# Designing a minibinder for a bacterial peptidyl-prolyl cis-trans isomerase

The target is a bacterial peptidyl-prolyl cis-trans isomerase, an enzyme that speeds rotation about the peptide bond preceding proline.

Target sequence: MPTTATINTPKGTIEIELFAEDCPETVGNWVKLAKDGFYDGLKFHRVIADFMIQGGCPLGTGTGDPGYKFDDEPSALAKKHTGPGILSMANAGPNTNGSQFFITHVACPWLDGKHGVFGKVTSGQNVVDTIAQGDTMDKVTINEG

Starting binder, 63 residues: MLEIYKEFNKFSREELENKRKEVVKYLKKKYPKGEEPDLYKVSAEDRRKFKEKIMVTFLLESR

The site on the target combines nonpolar side chains on strands (I48, F51) and in a helix (P109, W110) with the positively charged R46 and K114 and the polar Q133.

All structures and outcomes here come from computational prediction, and none is measured. Each mutant is compared with its parent, the best design so far. Changes always refer to binder positions.

1. I only have budget for mutants that improve binding. Does L2F with M55R and E61R qualify? Prediction: It doesn't; expected binding drops sharply. In the parent, binder L2 rests on target P109, binder M55 lies against target W110, and binder E61 grazes target K114. The mutant cannot be placed reliably on the target. Arginines may be unwelcome beside a nonpolar patch and a lysine, but the three effects cannot be separated.

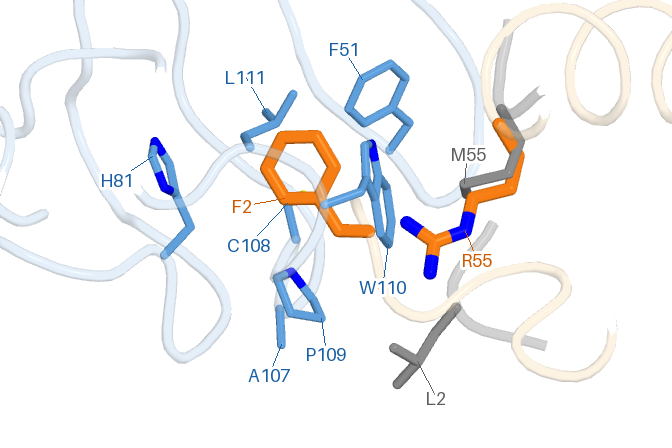
L2F and M55R are overlaid on the parent's pose, with old side chains gray, new ones orange and target residues, including F51, P109 and W110, blue. Here and below, any dashes link polar atoms that lie close in one sampled model; the text counts only contacts that most of the models share.

2. What happens to binding when the binder carries D38N? Prediction: Binding probably improves. This binder loop residue sits against target Q133 both before and after. Asparagine keeps roughly the shape of aspartate while shedding its charge, which may make it a better neighbor for the neutral glutamine. This mutant becomes the parent.

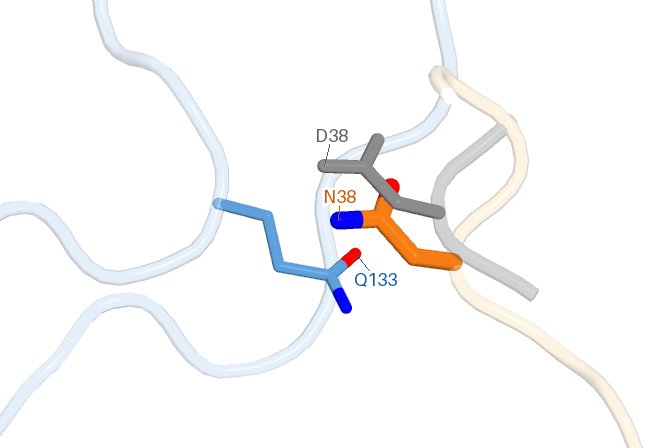
D38N is shown beside target Q133.

3. Should I prioritize M55L when choosing which binders to make? Prediction: No particular reason; computed binding is about the same. In the binder's third helix, leucine takes over methionine's contact with target W110. Binder I54 gains contact with target F51, and binder F58 settles against target K114 and H115, without a net benefit. Either nonpolar side chain seems adequate, and the parent stays.

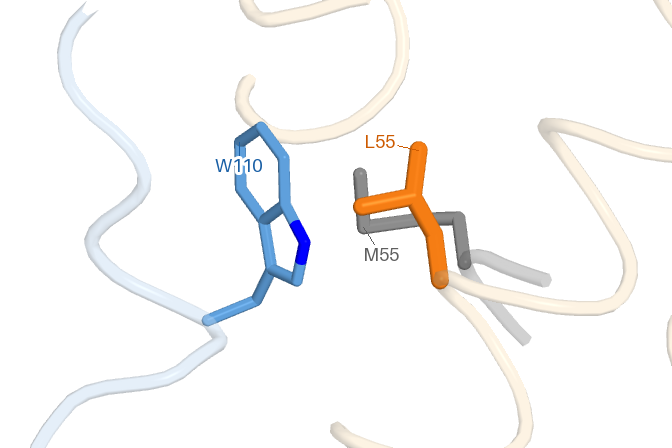
M55L is shown beside target W110.

4. Does Y40V qualify for a budget reserved for better binders? Prediction: It doesn't; modelled binding goes far down. The binder's loop tyrosine lies against target V47 and A49, whereas the valine mutant has no dependable binding arrangement. Valine branches close to the backbone and may fit this loop poorly, so the lost ring need not be the cause.

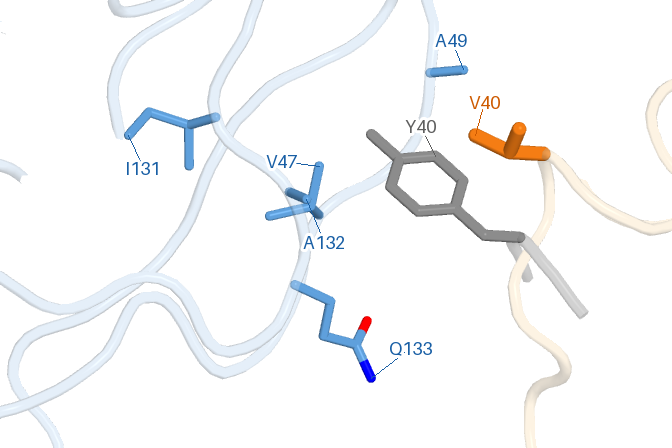
Y40V is shown with target V47, A49 and I131 through Q133.

5. What happens when the binder carries L39F, M55V and F58V? Prediction: Binding probably deteriorates badly. Binder F39 keeps the contact with target I48, but binder V55 no longer holds against target W110. Binder V58 touches target W110 and K114, giving up target L111 and the backbone hydrogen bond to K114. Binder I54 gains target F51, while binder N38 loses target Q133. Valine may be too short at position 55, though no single change can be blamed.

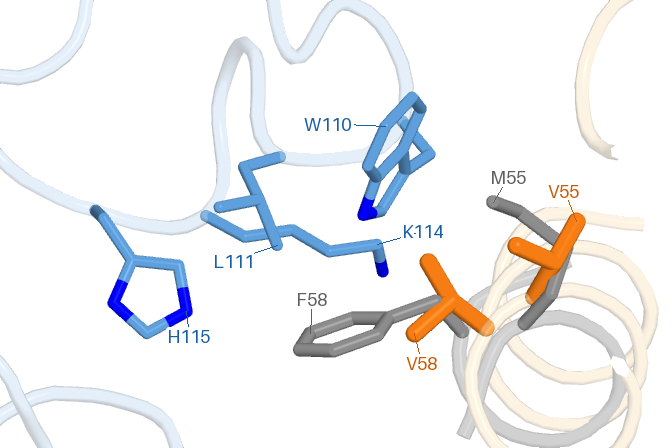
F58V and M55V are shown with target W110, L111, K114 and H115.

6. Should I prioritize the combination of M55L, F58A and S62D? Prediction: Yes; expected binding rises. All three lie in the third helix. Binder L55 and A58 both contact target W110, and A58 keeps the backbone hydrogen bond to target K114 while losing target L111. Binder D62 turns serine's hydrogen bond with K114 into a salt bridge, and binder I54 meets target F51. The charge pairing plausibly helps, but only M55L has been tried alone, with little effect. All three changes carry forward.

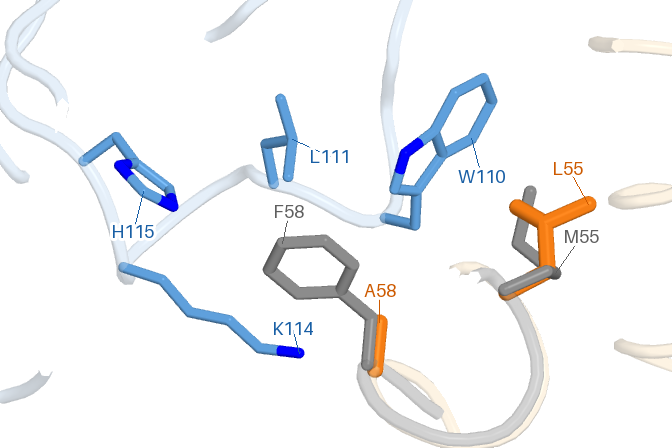
F58A and M55L are shown with target W110, L111, K114 and H115.

7. I can only pay for improvements. Does V42I qualify? Prediction: It doesn't; computed binding goes down. Neither valine nor the larger isoleucine makes lasting contact with the target from this binder loop position, so the contacts do not explain the loss.

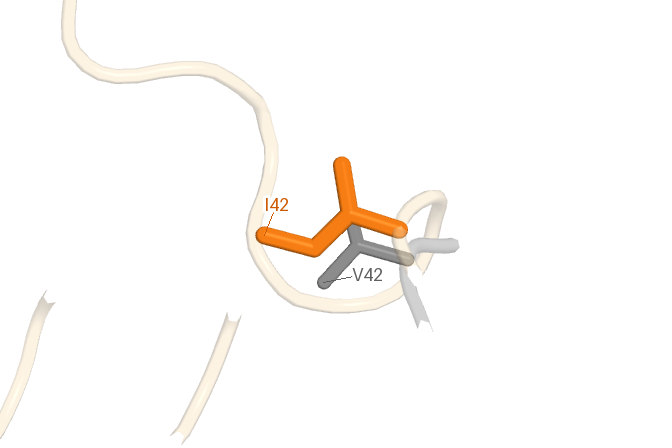
V42I is shown with no target residue near enough to draw.

8. What happens to binding with D62E? Prediction: It probably deteriorates severely. Binder D62 pairs with target K114 from the third helix, but with glutamate the binder finds no convincing placement. Since the charge is unchanged, the extra methylene group may put the acid in an unsuitable position.

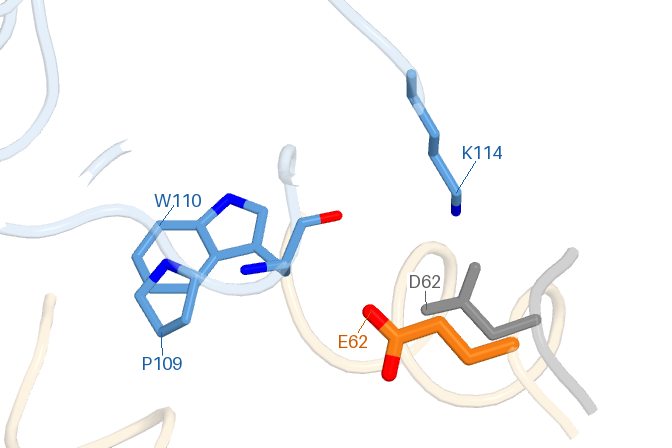
D62E is shown with target P109, W110 and K114.

9. Should L55A be a priority? Prediction: No; modelled binding falls steeply. Binder L55 presses against target W110, and with alanine the arrangement of the complex becomes uncertain. Methionine and leucine both reach the tryptophan, while valine in mutant 5 does not, suggesting that this helix position needs a longer nonpolar side chain.

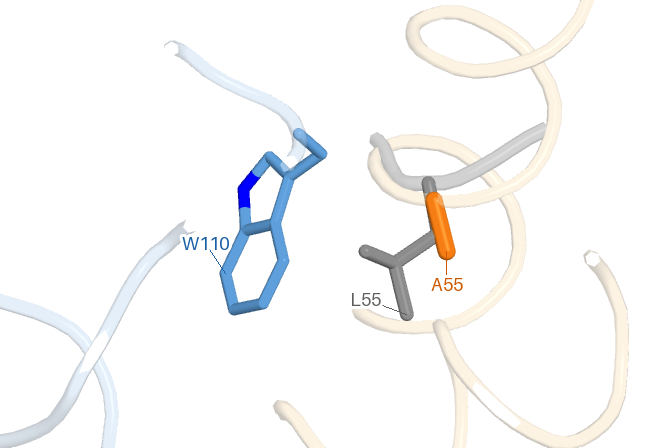
L55A is overlaid on the parent's pose beside target W110.

10. Does E36D earn a place in a budget limited to improvements? Prediction: It doesn't; expected binding goes down a long way. Binder E36 extends from a loop to form a salt bridge with target R46, whereas aspartate only brushes that arginine. The shorter acid apparently lacks the reach to pair with it.

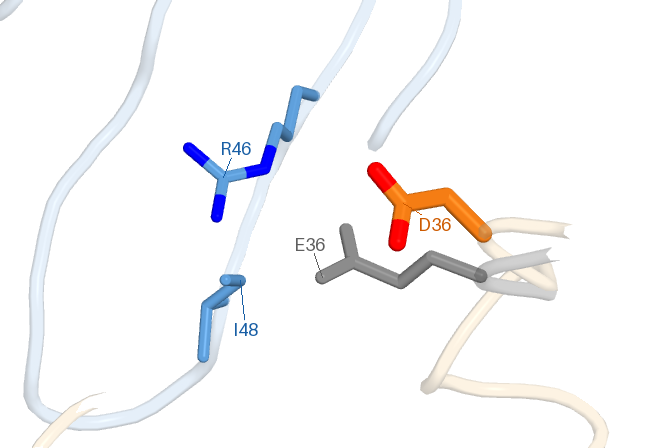
E36D is shown with target R46 and I48.

11. What happens when the binder carries E36Y? Prediction: Binding probably becomes much weaker. Tyrosine removes the negative charge that pairs the binder loop with target R46, and no trustworthy pose emerges. Aromatic rings can stack on arginine, but that does not appear to replace the salt bridge here.

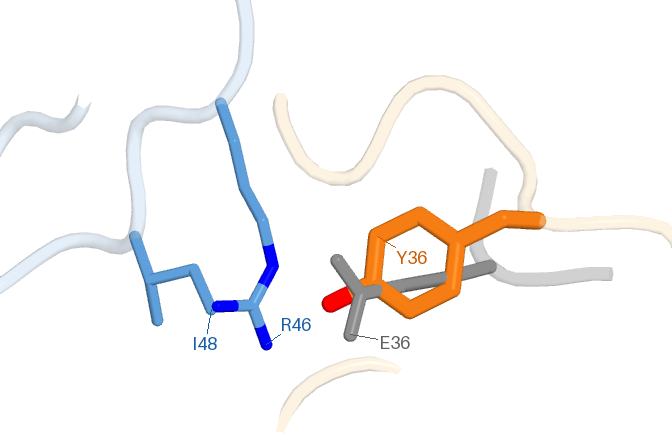
E36Y is overlaid on the parent's pose with target R46 and I48.

12. Should I prioritize N38D? Prediction: No, deprioritize it; computed binding falls sharply. Binder N38 leans on target Q133, and restoring the original aspartate leaves the binder without a well-defined position. This agrees with mutant 2: in both backgrounds, the neutral amide seems to suit this spot better than the acid.

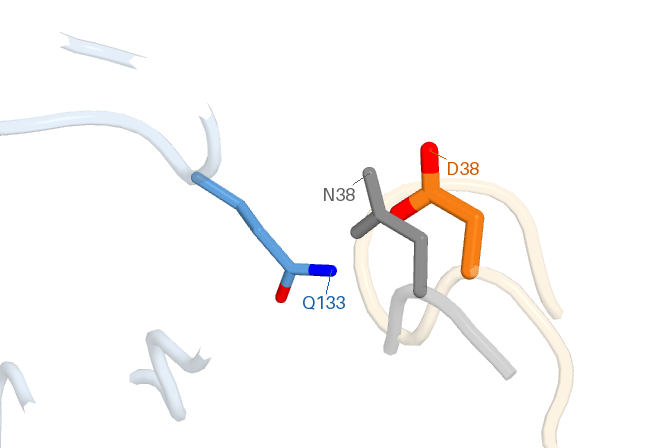
N38D is overlaid on the parent's pose beside target Q133.

13. My budget covers only gains in binding. Does Y40A qualify? Prediction: It qualifies; modelled binding goes up. In this parent, binder Y40 touches target V47, while alanine has no persistent target contact, so the contacts do not account for the gain. A small, unbranched residue may let the loop settle in a way that valine does not, although mutant 4 has a different parent. Y40A carries forward.

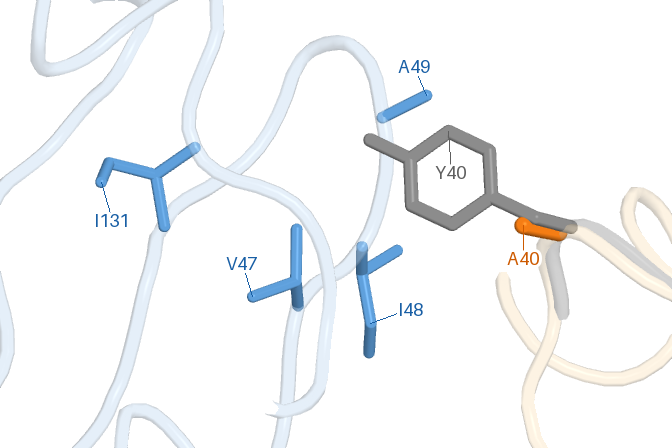
Y40A is shown with target V47, I48, A49 and I131.

14. What happens to binding with E36W? Prediction: It probably deteriorates greatly. The binder's salt bridge to target R46 gives way to glancing contact with target R46 and I48. Tryptophan offers plenty of surface, but seemingly cannot bring enough of it against the target to offset the lost charge pair.

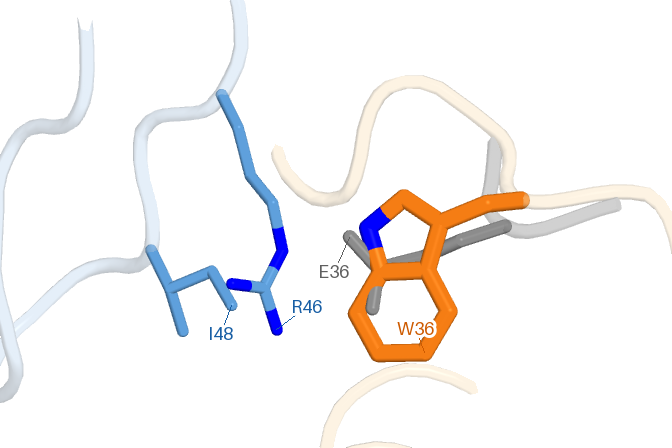
E36W is shown with target R46 and I48.

15. Should E36M be among the first binders I make? Prediction: No; expected binding falls. Binder M36 lies along target R46 but cannot form glutamate's salt bridge. The loss is milder than with tryptophan, perhaps because a long, flexible side chain preserves some of the packing.

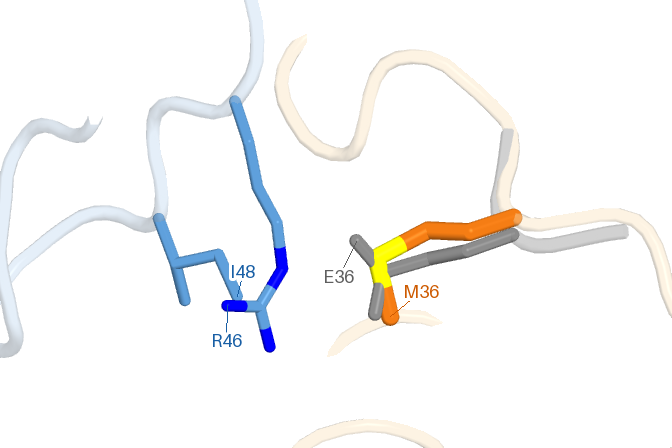
E36M is shown with target R46 and I48.

16. If I fund only improvements, does M1Y with N38D and K51R qualify? Prediction: It doesn't; computed binding drops heavily. In the parent, binder M1 contacts target F51 and W110, and binder N38 meets target Q133. Binder K51, in the third helix, rests on target I48 and hydrogen-bonds to the backbone of target A49. The mutant has no reliable docking arrangement. N38D is harmful alone in mutant 12 and could explain the loss, leaving the other two changes unresolved.

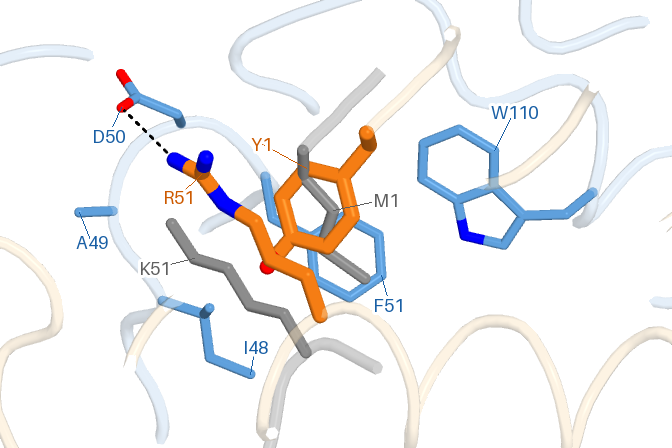
M1Y and K51R are shown with target I48, A49, D50, F51 and W110.

The best design overall is mutant 13, which carries D38N, Y40A, M55L, F58A and S62D. It is predicted to bind far better than the starting binder, and its interface is modelled with confidence.

Final sequence: MLEIYKEFNKFSREELENKRKEVVKYLKKKYPKGEEPNLAKVSAEDRRKFKEKILVTALLEDR

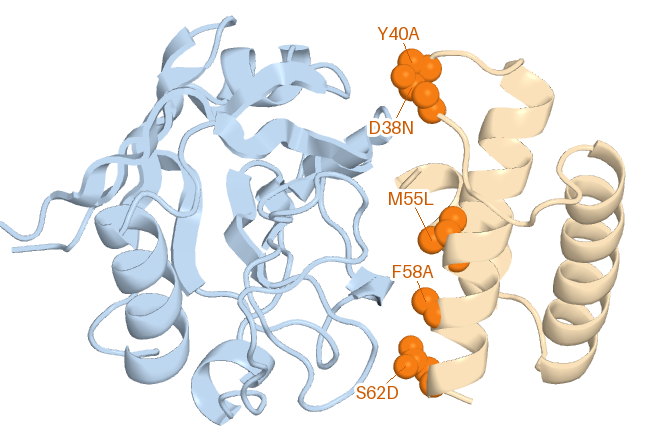
The whole final complex shows the target in pale blue, the binder in pale orange and the side chains that differ from the start as orange spheres.

What does this target want from a binder? The predictions favor nonpolar cover for its exposed rings. Binder M1, Y5, L55 and A58 gather around target W110, binder L2 and Y5 cover target P109, and binder M1 and I54 meet target F51. Leucine or methionine suits binder position 55, while alanine suffices at 58 alongside L55 and D62. Binder L39 and K51 cover target I48, with K51 also bonding to the backbone of target A49. Of these positions only 55 is varied alone, so the others' preferences are less certain.

The predictions also favor acids of the appropriate length opposite the target's positive charges: glutamate at binder position 36 for target R46, and aspartate at 62 for target K114, which also pairs with binder E61 in the final design. In the binder loop, they prefer neutral asparagine at 38, beside target Q133, and alanine at 40.

They argue against aspartate, methionine, tyrosine or tryptophan at binder position 36, aspartate at 38, valine at 40, isoleucine at 42, alanine at 55 and glutamate at 62. Even a change that keeps the charge and alters length by one carbon can cost much of the predicted binding.